# A minibinder against acylphosphatase, side chain by side chain

The most distinctive residue at this site on bacterial acylphosphatase is a phenylalanine that projects from a helix, with binder side chains gathered around it. An arginine sits beside it, and loops flank the helix. The structures here are predicted, and every effect on binding is a computed judgement of the modelled interface, with nothing measured.

Target sequence: MVSSTSTQKVQITVFGDVQAVGFRFTAIEVARGLGLTGWVRNNRDGSVQIVAEGQKEPLENLITWAKKGPPLARVDEIKTEWQEATGEFYEFQVSYQ

Starting minibinder, 63 residues: QRLRDAATLEELEAYYFVLMEAVGITDPRAAERGLRAVRRMYRSGERDLDEIFDAAQEAYRRQ

This is the structural model for those sequences.
Amino acid sequence: MVSSTSTQKVQITVFGDVQAVGFRFTAIEVARGLGLTGWVRNNRDGSVQIVAEGQKEPLENLITWAKKGPPLARVDEIKTEWQEATGEFYEFQVSYQ
Amino acid sequence: QRLRDAATLEELEAYYFVLMEAVGITDPRAAERGLRAVRRMYRSGERDLDEIFDAAQEAYRRQ
């Protein structure tokens, strides 16, 4: 079975003082610069959620960035979940679910 | 937080510049488009900073 074994998917949930500080703006620019697809959103509980697909090393770089975030963010904790890539995304954008 | 509670247009413009530098935006025309979107959203009465920054990013990436 041939699959996209180099393509992976991660969900990142960022907790802290992380909304209204440009987290979505910067996450999109970072993810696009890494060649990743997916989305970012603000959750109702005050966290920021990122779902990204792409190569493992760029995804790891995105996770590393998310631990810090934009300059005014205070990131208290992140939660990461690796998943099977679905190939369903063609760009990286804000989600307003 | 502190930006959200005290944000004037001038403070938002200053922070937008900080965000641009943080992500390595170097195209001055794209940066200007984003800044104009910040001003437009603020002057229209929008005060949700995430909405303002979303609009700035959309403007930055268009044209």

The binder's helix 1 lies against target Val21, Phe25, Thr26 and the loop carrying Pro71 and Leu72. Its helix 3 runs from target Ala20 along the target helix to Arg32. Each variant is built on, and compared with, the best design so far, called the working design.

## Along the binder's helix 3

Computed against the starting design, Phe53Arg is strongly negative for binding. Binder Phe53 rests on target Gly22 and Phe25, whereas the arginine variant cannot be placed reliably on the target. A glycine leaves room for a flat ring to approach closely, and a flexible, charged side chain is probably a poor substitute there.

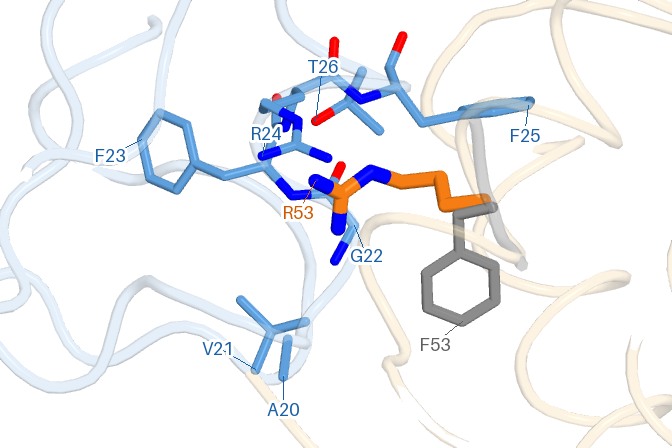
Phe53Arg laid onto the earlier design's pose near target Gly22 and Phe25, with the old side chain gray, the new one orange and target residues blue. The close-ups each come from a single predicted structure, whose polar contacts are dashed; the text follows the consensus of the predictions, so the two can differ.

The predicted effect of Tyr60Ile on binding is an improvement. The tyrosine lies against target Glu29, while the isoleucine meets target Phe25 instead. A branched hydrocarbon plausibly gains more from that ring than tyrosine does from a charged neighbour. Ile60 enters the working design.

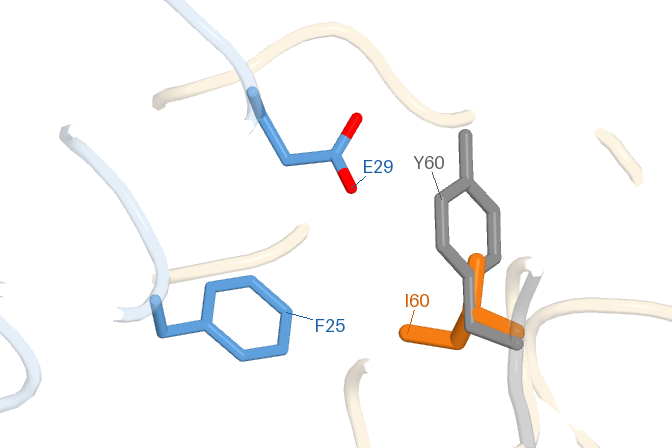
Tyr60Ile with target Phe25 and Glu29.

What Asp54Trp produces in the model is much weaker binding. Binder Asp54 forms a salt bridge with target Arg24 and a hydrogen bond with Tyr96. Tryptophan trades both for contact with target Val94, and binder Tyr15 loses its hydrogen bond to the target's Leu72 backbone. The added nonpolar surface seems a poor return for those polar bonds.

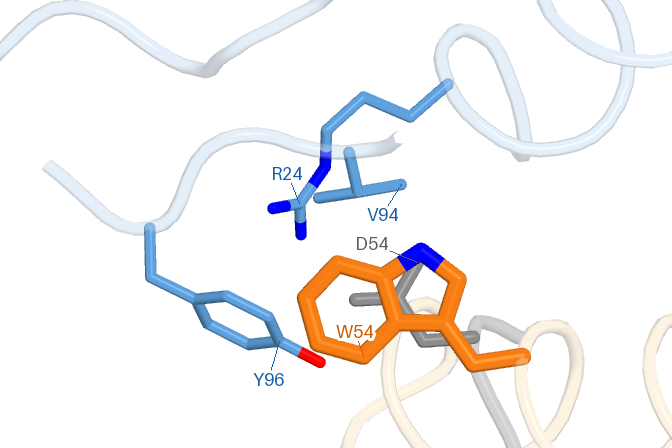
Asp54Trp with target Arg24, Val94 and Tyr96.

With Asp50Gln, the binder is expected to bind far less avidly. Binder Asp50 tucks against target Arg24 and hydrogen-bonds to Asn42 and the Ala20 backbone. The variant has no dependable docked arrangement, so its contacts cannot be read. Glutamine both adds length and removes charge, and this edit does not separate the two.

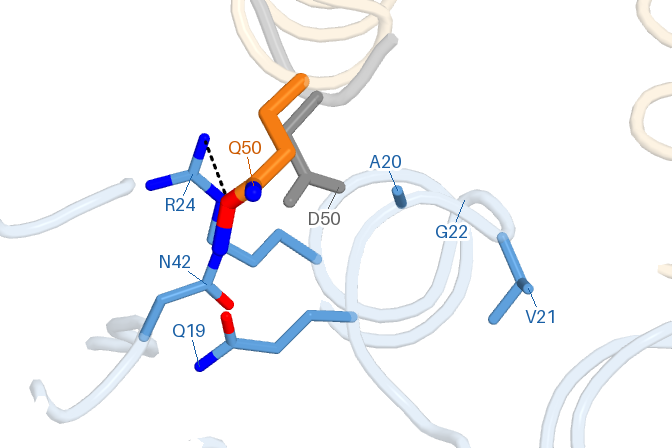
Asp50Gln beside target Gln19 to Gly22, Arg24 and Asn42.

Computationally, the binder carrying Gln57Met compares very unfavorably with the working design. Binder Gln57 lies across target Phe25 and Ile28 and hydrogen-bonds to Glu29. With methionine, the prediction fails to settle on a convincing complex. Methionine could offer similar packing but cannot donate that hydrogen bond, which suggests the amide matters.

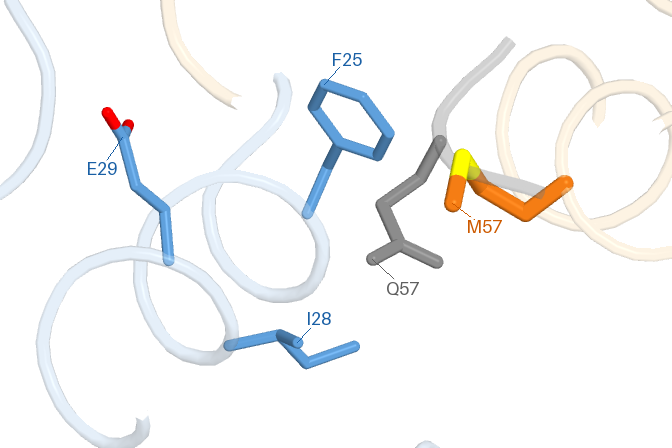
Gln57Met with target Phe25, Ile28 and Glu29.

Set against the working design, Leu49Pro computes as strongly positive for binding. Both side chains contact target Ala20, so the differences lie elsewhere. Binder Asp50 closes onto Ala20, binder Glu51 gains a salt bridge with target Arg24, and binder Leu19 takes over from Phe53 against target Gly22. Proline often suits the start of a helix, and its rigidity may seat helix 3 better. Pro49 is carried forward.

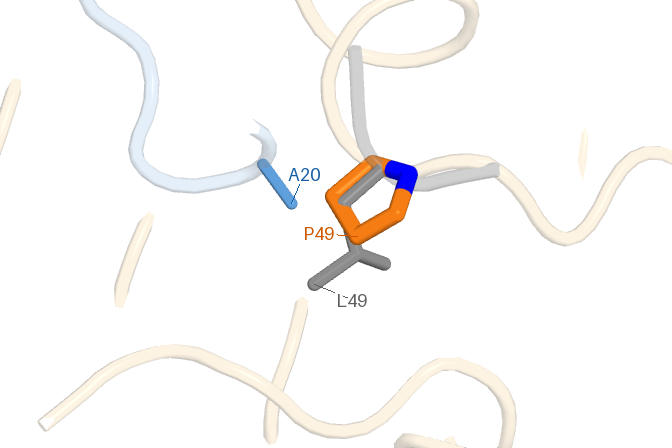
Leu49Pro next to target Ala20.

## The binder's N-terminal loop and helix 1

The modelled effect of Arg2Pro on binding is neutral. The arginine's salt bridge with target Asp17 gives way to proline resting on target Leu72. The two interactions may be of similar worth, or neither may count for much. The working design keeps Arg2.

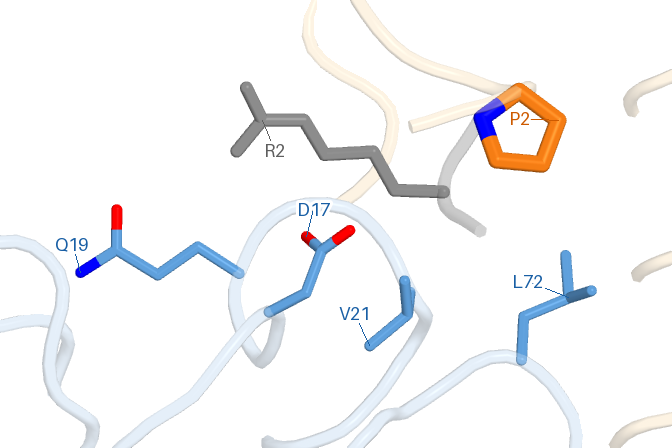
Arg2Pro with target Asp17, Gln19, Val21 and Leu72.

Val18Lys leaves predicted binding essentially unaltered. Valine sits against target Pro71, which lysine only grazes, but binder Tyr15 gains contact with that proline. This may compensate for the lost packing. Val18 stays.

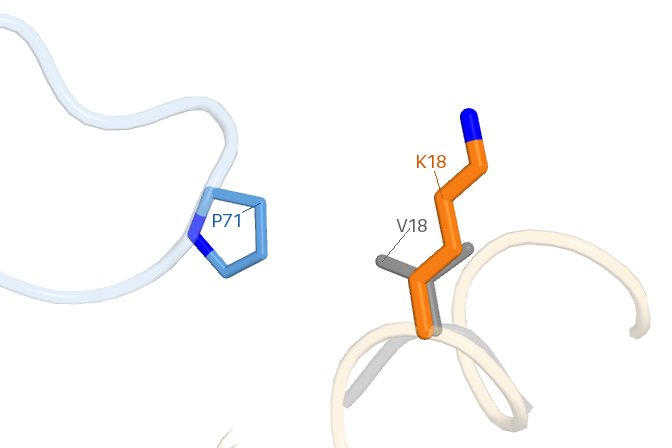
Val18Lys next to target Pro71.

## Around target Tyr96, Arg24 and Phe25

With Glu58Arg, the model suggests the binder may well bind more avidly. The glutamate has no consistent target partner, and the arginine just brushes target Tyr96, too little to explain the gain. A change in the charge balance of this acidic stretch of helix 3 is one possibility. Arg58 joins the working design.

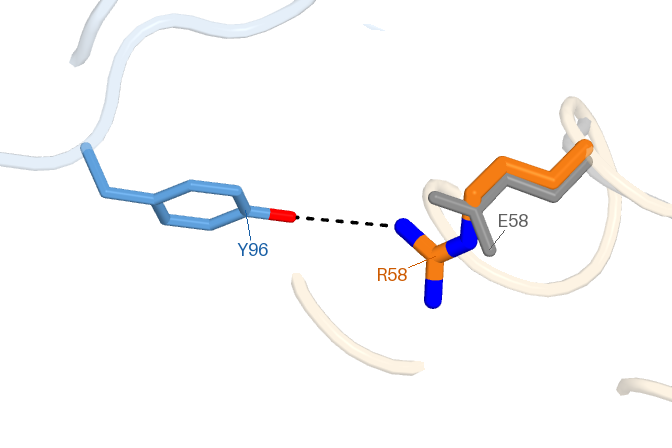
Glu58Arg near target Tyr96.

Computationally, the binder carrying Glu51Tyr binds comparably to the working design. It gives up the salt bridge with target Arg24 and sets an aromatic ring against target Tyr96. The exchange looks about even, and Glu51 is retained.

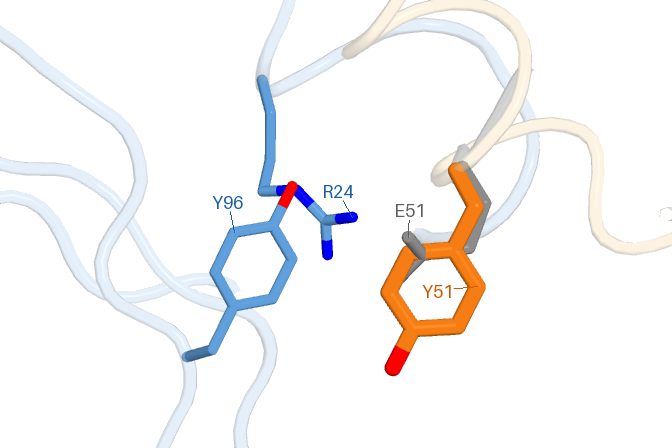
Glu51Tyr with target Arg24 and Tyr96.

Asp50Glu, computed against the working design, is negative for binding. Glutamate keeps the hydrogen bonds to target Asn42 and the Ala20 backbone, and even adds a salt bridge with Arg24. However, binder Glu51 loses its own bridge to that arginine, and binder Gln57 no longer lies against target Glu29. The extra methylene presumably fits only by disturbing its neighbours.

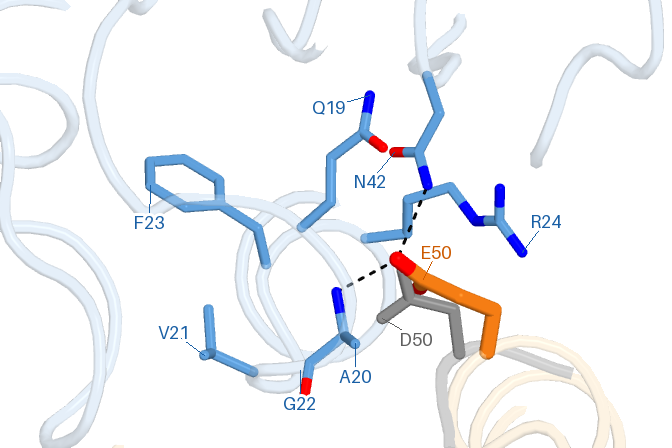
Asp50Glu beside target Gln19 to Arg24 and Asn42.

The effect of Ala56Ile on predicted binding is a large reduction. Alanine scarcely reaches target Phe25, while isoleucine presses against it. Although binder Phe53 regains target Gly22, helix 1 suffers: Tyr16 comes off target Phe25, and Leu19 off target Gly22 and Thr26. The likely reading is crowding, with a small residue at 56 leaving space for both helices around the ring.

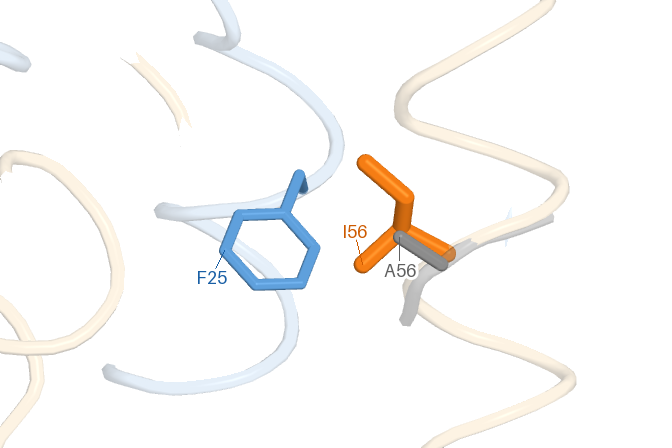
Ala56Ile next to target Phe25.

## In and around the target's Ala20 loop

What the reversion Pro49Leu produces is weaker modelled binding. Leucine still touches target Ala20, but binder Glu51 loses its bridge to target Arg24, and target Gly22 passes from binder Leu19 back to Phe53. This largely undoes the earlier rearrangement, supporting the idea that proline acts through the seating of the helix. Pro49 remains.

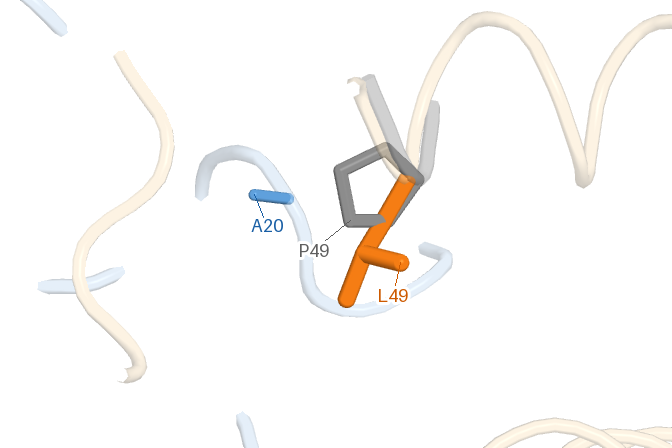
Pro49Leu next to target Ala20.

With Glu51Gln, the binder is predicted to bind much as before. The salt bridge with target Arg24 disappears, leaving only glancing contact with Arg24 and Tyr96. Since both tyrosine and glutamine are tolerated here, the bridge appears dispensable and is unlikely to explain the benefit of Pro49. The working design is unchanged.

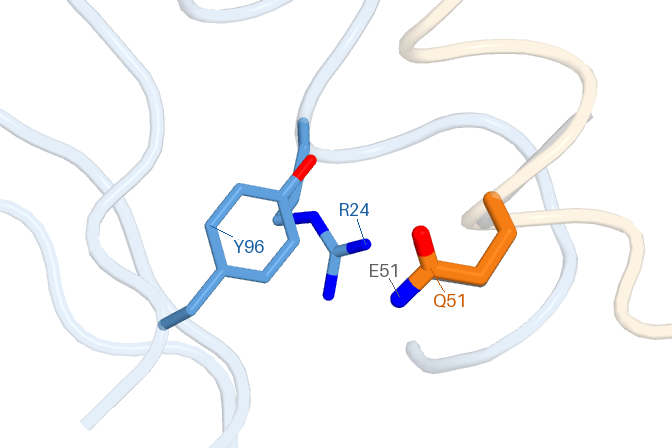
Glu51Gln with target Arg24 and Tyr96.

In the computation, the binder carrying Asp50Asn binds less well than the working design. Asparagine preserves the hydrogen bonds to target Asn42 and the Ala20 backbone but loses contact with Arg24. Binder Glu51 also loses its salt bridge, and binder Gln57 its packing against target Glu29. Charge and length both seem to count at position 50: asparagine and glutamate each change one and fare worse, while glutamine changes both and fares far worse.

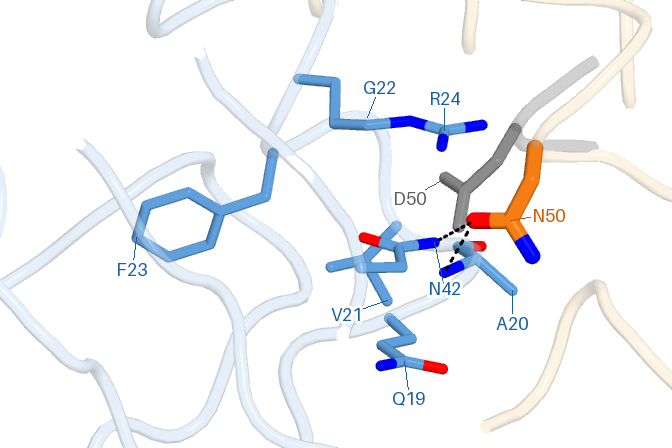
Asp50Asn beside target Gln19 to Arg24 and Asn42.

Computed against the working design, Arg4Tyr is flat for binding. The arginine leans on target Ala20, whereas tyrosine finds no lasting contact with the target. This loop contact apparently contributes little, and Arg4 is kept.

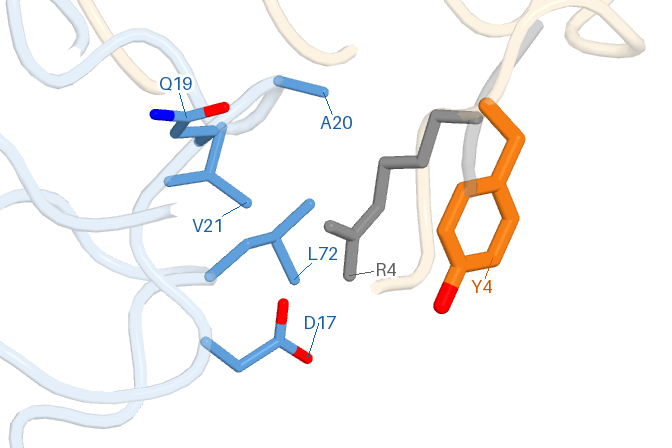
Arg4Tyr with target Asp17, Gln19, Ala20, Val21 and Leu72.

## The whole interface

The best design of the series carries Leu49Pro, Glu58Arg and Tyr60Ile. It ranks far above the start in predicted binding, and its interface is modelled with confidence.

Final sequence: QRLRDAATLEELEAYYFVLMEAVGITDPRAAERGLRAVRRMYRSGERDPDEIFDAAQRAIRRQ

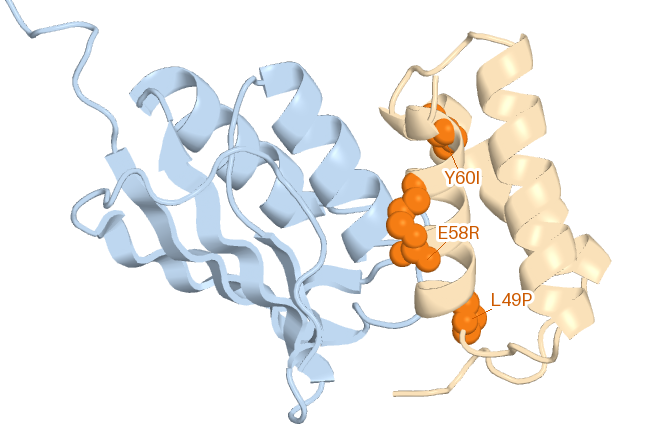
The final complex, with the target pale blue, the binder pale orange and the side chains that differ from the start as orange spheres.

The predictions favor a close but uncrowded nonpolar enclosure for target Phe25. Helix 3 supplies an aromatic ring at 53 and a branched aliphatic side chain at 60, with a small alanine at 56. From helix 1, Tyr16, Leu19 and Met20 complete the enclosure, while Tyr15 hydrogen-bonds to the target backbone at Val21 and Leu72, although no variant tests those positions.

Around this core they favor precisely matched polar groups on the binder: a short, charged aspartate at 50 for target Ala20, Arg24 and Asn42, another at 54 for target Arg24 and Tyr96, and a glutamine at 57 for target Glu29. Proline is preferred to leucine at 49, and arginine to glutamate at 58, the latter for reasons the contacts leave open. Binder positions 2, 4, 18 and 51 tolerate the substitutions tried.

The changes to avoid, by these predictions, are arginine in place of the ring at 53, added bulk at 56, a longer or neutral side chain at 50, and hydrophobic replacements for the polar groups at 54 and 57.